# Side-chain changes in a minibinder against a putative thymidylate synthase

The target is a putative thymidylate synthase from unclassified Synechococcus.

Target sequence: MLQREITLHQRSEAETLLMDFTRAQMTRHYWGEFAGSLQDLGLSAGPQLVATVEGDAVRTRLWIQPHHGTEAYLAEVERWGGRLRMRHCRGERDGVGLVHEDSCPDGWQRIHLN

Starting binder sequence: MSGLRPLTEQEAQPYTAYIQVAGRNRKDIRQALRILREMRRKLRARLREVRRAPDRGSSNAREEARLLRQLIRLAERLIRELERRERRQARQ

All structures and binding outcomes described here are computed predictions, not experimental observations.

## Contacts along the three binder helices and the N-terminus

The first candidate combines Q10M, V50T and E64I. In the starting binder, Q10 rests against target L41 and G42, and V50 against target R83. E64 touches target M26, hydrogen-bonds to target Y30 and forms a salt bridge with R83. Together, the changes are predicted to make binding far worse. No reliable pose emerges, so the cause is uncertain, although isoleucine cannot make either of the glutamate's polar interactions.

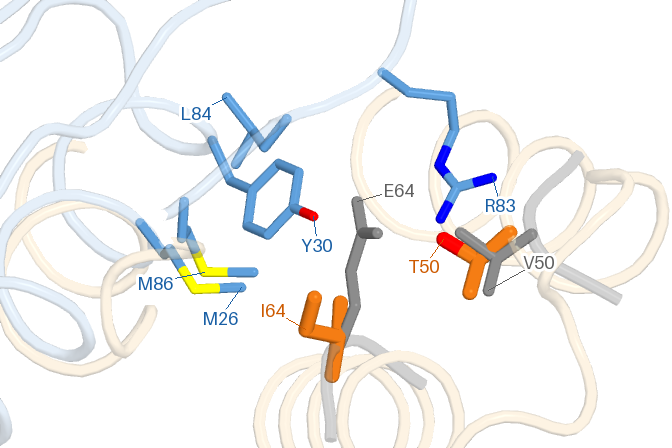
E64I and V50T, laid onto the earlier pose near target M26, Y30, R83, L84 and M86, with old side chains gray, new ones orange and target residues blue. Throughout, dashed lines are the polar contacts of just the one model drawn; the text goes by what most predictions agree on, which may be fewer bonds.

M1Q replaces a methionine that grazes target M19. This variant is expected to engage the target less strongly than the parent sequence. The glutamine finds no lasting partner, the pose shifts and binder S2 leaves target N114, suggesting that the terminus helps position the binder.

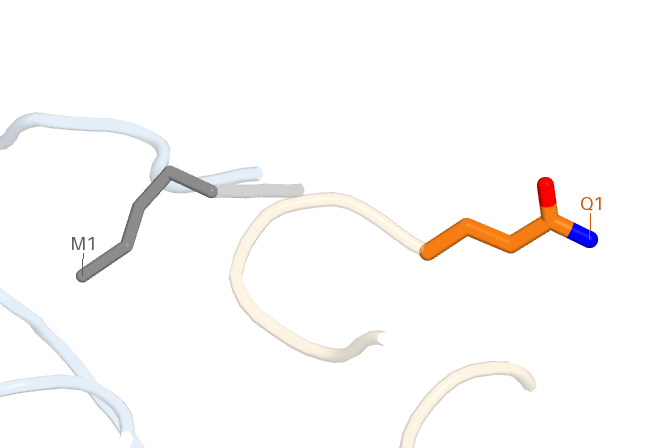
M1Q, with the old binder laid onto the new pose and no target residue near enough to draw.

L36Y, M39K and R46L all lie in helix 2, where L36 has no stable contact, M39 touches target Y30 and W31, and R46 touches Y30. The predicted result is a large improvement, and this candidate becomes the parent sequence. Y36 brushes W31, K39 lies against W31 and hydrogen-bonds to its backbone, and L46 stays on Y30. Helix 1 also gains contacts with target T27, although binder E64 loses its hydrogen bond to Y30. The lysine's bond and the removal of a positive charge near target R83 may both help, but their effects cannot be separated.

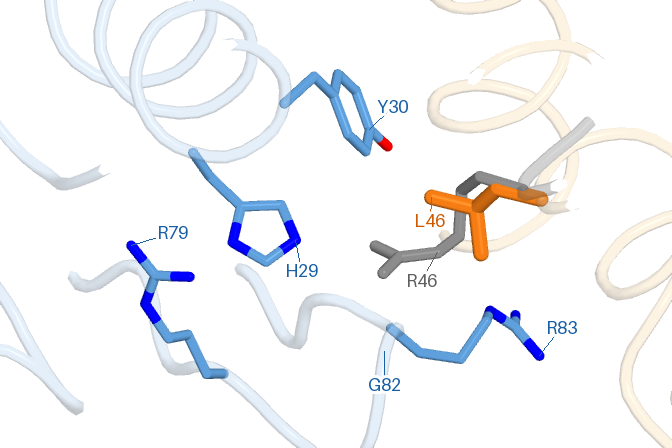
R46L beside target H29, Y30, R79, G82 and R83.

The next candidate carries E11Q, N60E and L71V. E11 forms a salt bridge with target R23 and a backbone hydrogen bond to target T27, N60 bonds to the backbone of target L84 and M86, and L71 covers target T27 and Y30. In the prediction, the binder ends up binding worse. The pose shifts, leaving Q11 skimming target L41, E60 on M86 without the hydrogen bonds, and V71 on T27 alone. Any of these losses could be responsible.

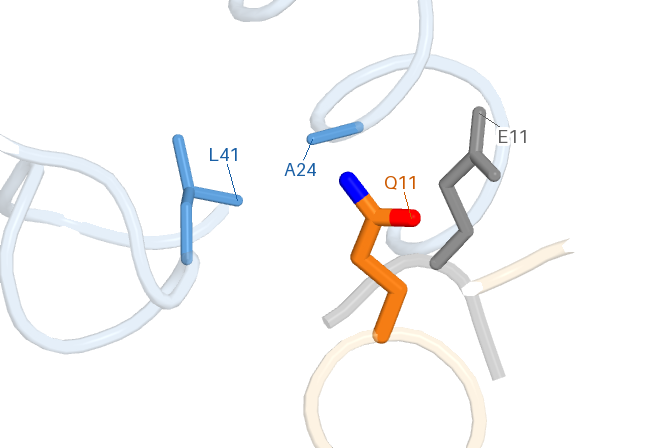
E11Q near target A24 and L41, with the old binder laid onto the new pose.

L4D and S59A, at positions without stable target contacts, come with E63L, which replaces a glutamate that pairs with target R23 and touches target M26. The computed verdict is improved binding, and all three changes are carried forward. D4 remains free, A59 grazes target N114, and L63 keeps the M26 contact, now joined by binder E64. Leucine plausibly suits the nonpolar methionine well enough to offset the lost salt bridge, though it is not tested alone.

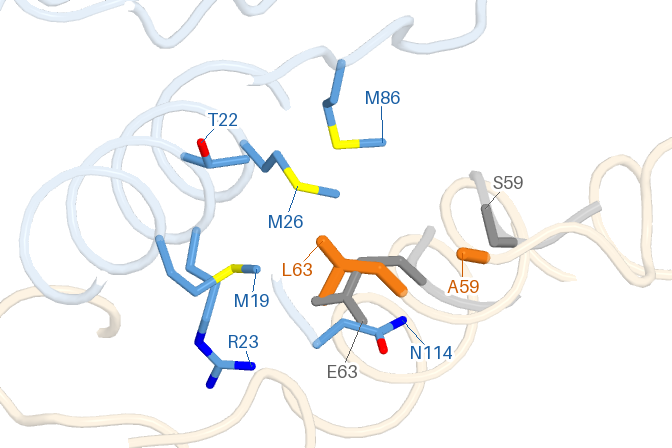
E63L and S59A with target M19, T22, R23, M26, M86 and N114.

## Around target R28 and W31

Q10L alters a helix 1 residue that lies against target G42. The variant is predicted to preserve affinity, and the parent sequence is kept. Leucine makes the same contact, which suggests that the glutamine's amide is dispensable.

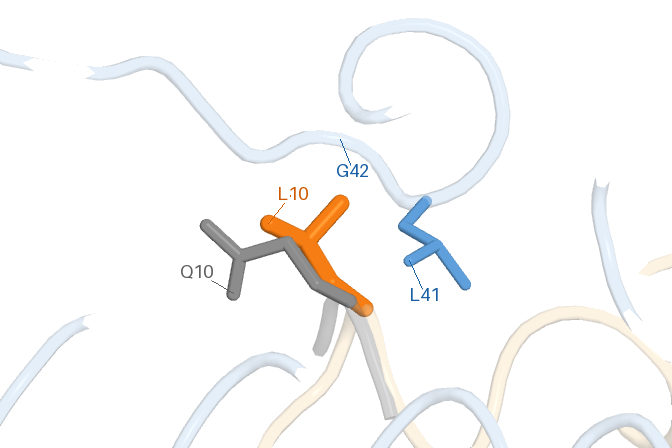
Q10L beside target L41 and G42.

P14L replaces the helix 1 proline that sits against target R28 and W31. The change makes modelled binding far worse. Leucine holds no stable contact, while binder R5 loses its backbone hydrogen bond to target R23 and binder E11 its packing there. The compact ring may help seat this end of the binder.

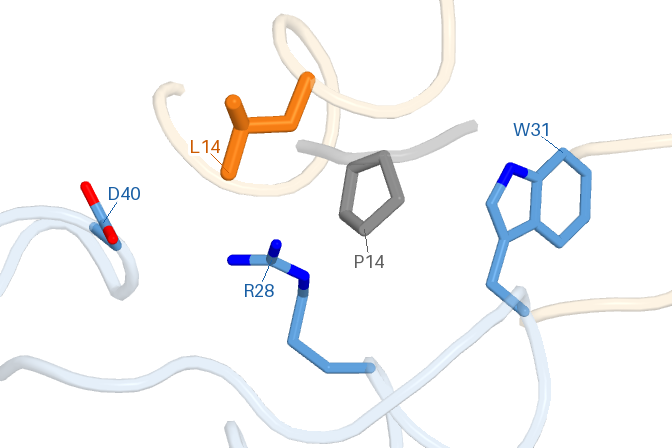
P14L with target R28, W31 and D40.

Q13Y exchanges a glutamine that hydrogen-bonds to target R28. This variant is expected to engage the target about as strongly as the parent sequence, and it is not adopted. Tyrosine only brushes R28, so the hydrogen bond appears to contribute little.

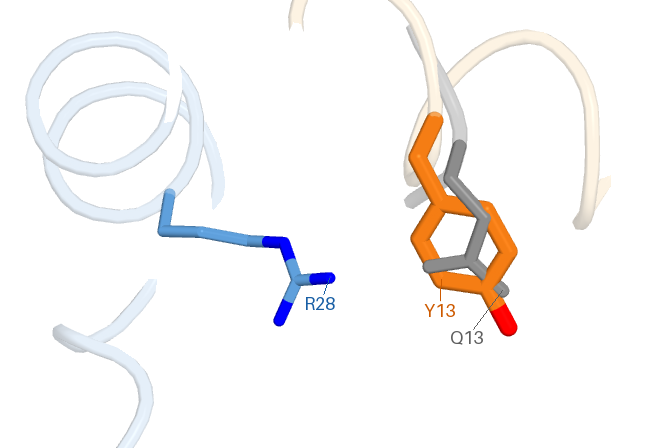
Q13Y beside target R28.

Q13E and P14Y revisit these two positions together with L67W, which replaces a helix 3 leucine lying on target R23 and M26. The prediction amounts to a large setback. E13 disengages, but Y14 keeps both of the proline's partners and hydrogen-bonds to target R28, and W67 extends to target M19 and T22. Binder L63 and E64, however, lose M26. The larger rings may gain their contacts by displacing their neighbours.

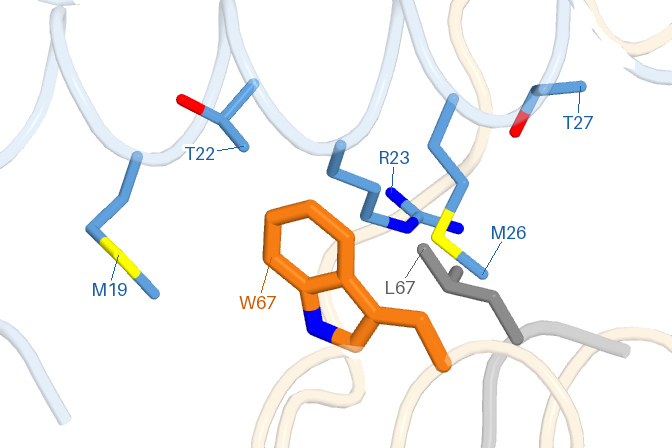
L67W among target M19, T22, R23, M26 and T27.

## Around target M26 and Y30

Q10E, K39W and L68V alter one residue in each helix. Q10 touches target G42, K39 bonds to the backbone of target W31, and L68 rests on target Y30. With these changes, the binder is predicted to end up binding far worse. E10 and V68 make only glancing contacts, and W39 touches W31 without the hydrogen bond, while binder P14 loses W31. Poorer engagement of the two target aromatic residues is a likely cause.

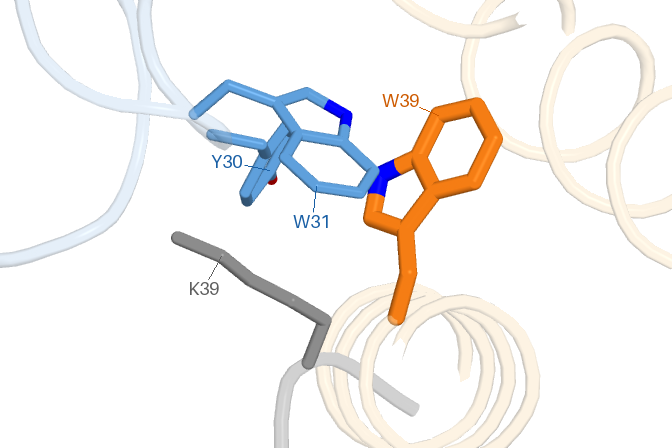
K39W beside target Y30 and W31.

Another candidate joins P14L with L46E and L67I. In the parent sequence, P14 contacts target R28 and W31, L46 target Y30, and L67 target R23 and M26. The modelled verdict is essentially unchanged binding, so the parent sequence stands. Each new residue keeps those partners, and I67 adds target T27. Unlike in the single change, L14 stays engaged, so its cost seems to depend on the surrounding sequence.

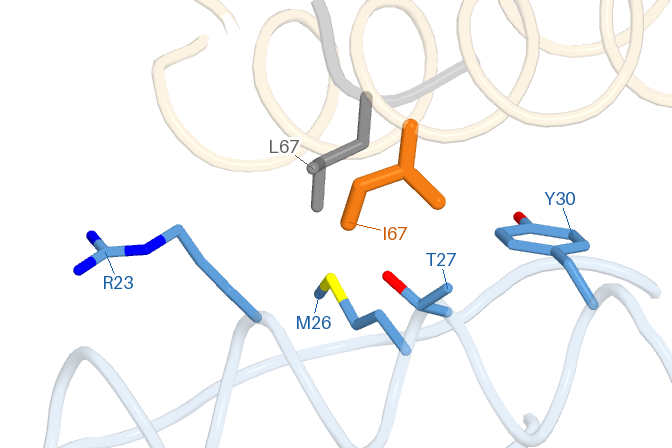
L67I with target R23, M26, T27 and Y30.

L46E alone replaces the leucine lying on target Y30. It is computed to be affinity-preserving and is not retained. Glutamate still lies against the ring, presumably through its methylene groups, so this position does not appear to need a fully nonpolar side chain.

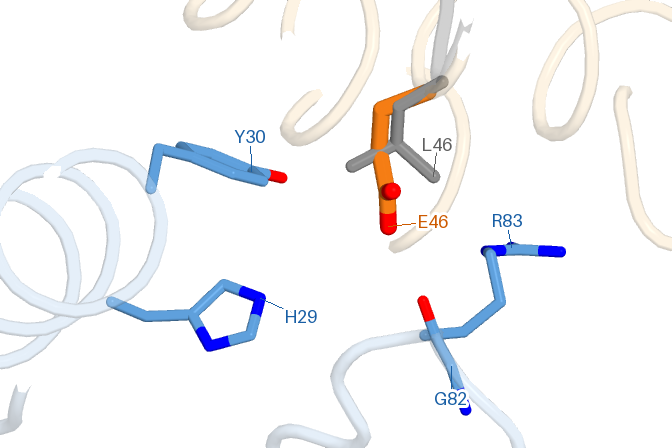
L46E near target H29, Y30, G82 and R83.

A53R, R62K and L63Y change a loop alanine that grazes target R83, an arginine with no stable contact, and the leucine on target M26. They are predicted to make the binder bind worse. R53 brings a positive charge up against R83, K62 stays free, and Y63 spreads over target R23, M26 and M86 while binder L67 loses R23. Charge repulsion and crowding are both plausible causes.

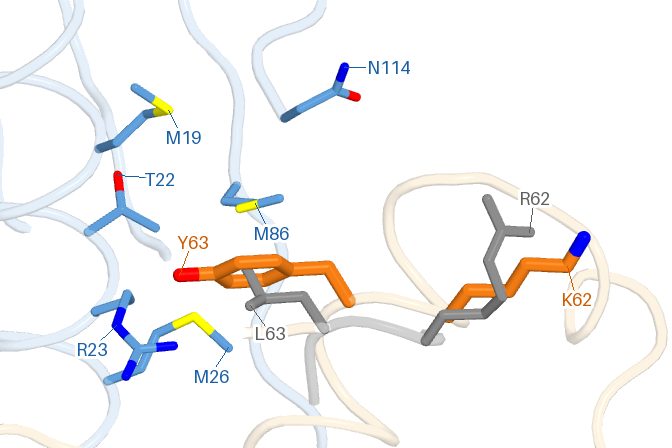
L63Y and R62K with target M19, T22, R23, M26, M86 and N114.

L67I alone reshapes the side chain that contacts target R23 and M26. This variant is expected to engage the target more strongly than the parent sequence, which it replaces. Isoleucine keeps both partners and also reaches target Y30, while binder Q10 gains a backbone hydrogen bond to target R28 and binder Q13 loses its own bond there. Because the two side chains are isomers, the benefit probably comes from shape.

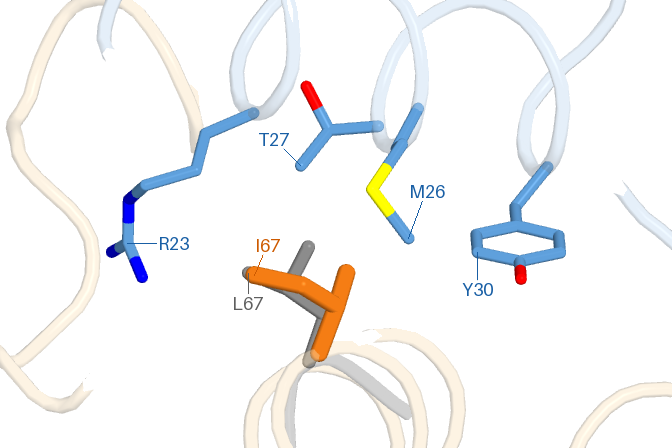
L67I against target R23, M26, T27 and Y30.

## Backbone hydrogen bonds and the aromatic patch

R5E and P6K, in the N-terminal loop, come with N60T in helix 3. R5 and P6 make backbone hydrogen bonds to target R23, R5 also pairs with target D20, and N60 bonds to the backbone of target L84 and M86. The computed outcome is a setback. E5 and K6 lose steady contact, and T60 merely touches M86. Charge reversal near D20 and the loss of the asparagine's amide could each contribute.

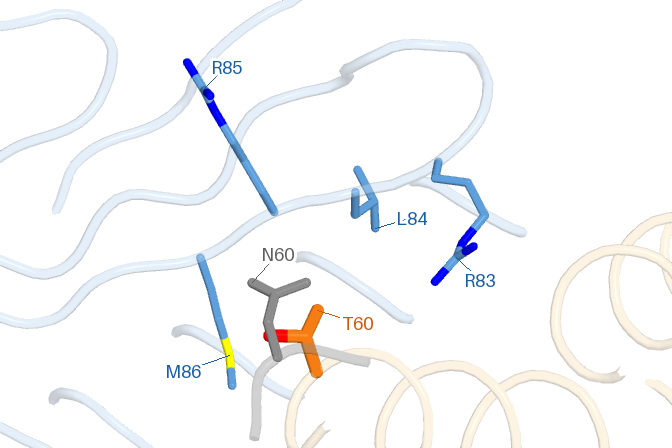
N60T beside target R83, L84, R85 and M86.

Y18A removes a helix 1 ring that rests on target W31. The binder ends up with weaker predicted binding. Alanine makes no stable contact, and the N-terminal loop loses polar contacts with target D20 and R23. New packing by binder Y15 and L43 apparently does not compensate for these losses.

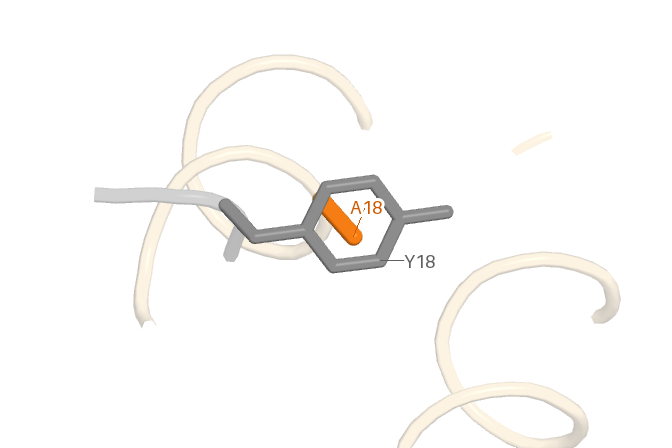
Y18A, with the old binder laid onto the new pose and no target residue close enough to show.

L43W enlarges a helix 2 residue that lies against target Y30. The predicted verdict is reduced binding. Tryptophan touches target Y30 and W31 and bonds to the Y30 backbone, and binder Y15 gains hydrogen bonds. However, binder G3 and Q10 lose backbone hydrogen bonds to target R23 and R28, respectively, and binder E11 loses its packing on R23. The added bulk may improve the local fit at the expense of more distant contacts.

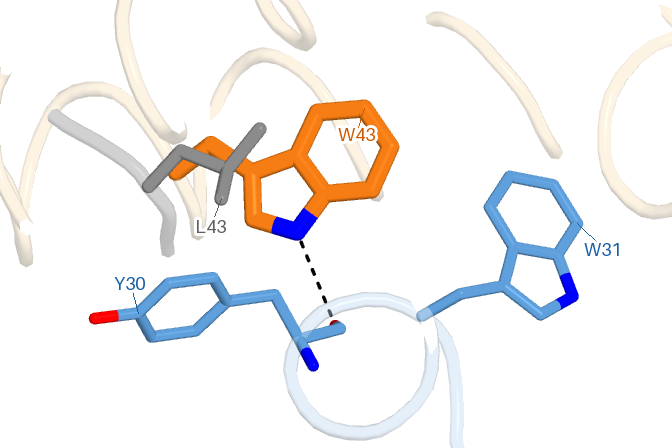
L43W beside target Y30 and W31.

## The interface as a whole

The best design carries L4D, L36Y, M39K, R46L, S59A, E63L and L67I, and is predicted to bind far better than the starting binder.

Final binder sequence: MSGDRPLTEQEAQPYTAYIQVAGRNRKDIRQALRIYREKRRKLRALLREVRRAPDRGSANARLEARILRQLIRLAERLIRELERRERRQARQ

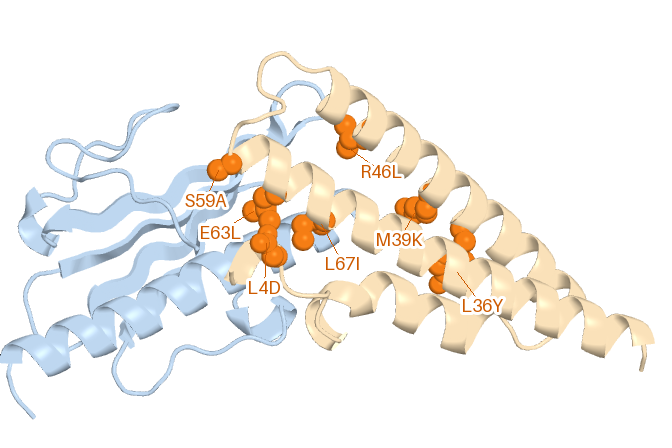
The final complex, with the target pale blue, the binder pale orange and side chains that differ from the start as orange spheres.

The predictions favor a binder that surrounds target W31 with P14, Y15, Y18, Y36 and a hydrogen-bonding K39, and covers target M26 and Y30 with medium-sized aliphatic residues at positions 43, 63, 67, 68 and 71. Isoleucine at position 67 is the only gain traced to a single change. Positions 10, 13 and 46 each tolerate a chemically different side chain.

Around this core, the favored designs keep their polar anchors: binder R5 and E11 at target D20 and R23, binder D55 and E64 at target R83, and binder N60 at the backbone of target L84 and M86. The evidence for these comes from modelled contacts and combined changes. The predictions argue against trimming Y18, placing tryptophan at position 43, or making M1Q or P14L alone. Less directly, they also disfavor a positive charge beside target R83 and large aromatic residues at binder positions 14, 39, 63 and 67, even where these add contacts.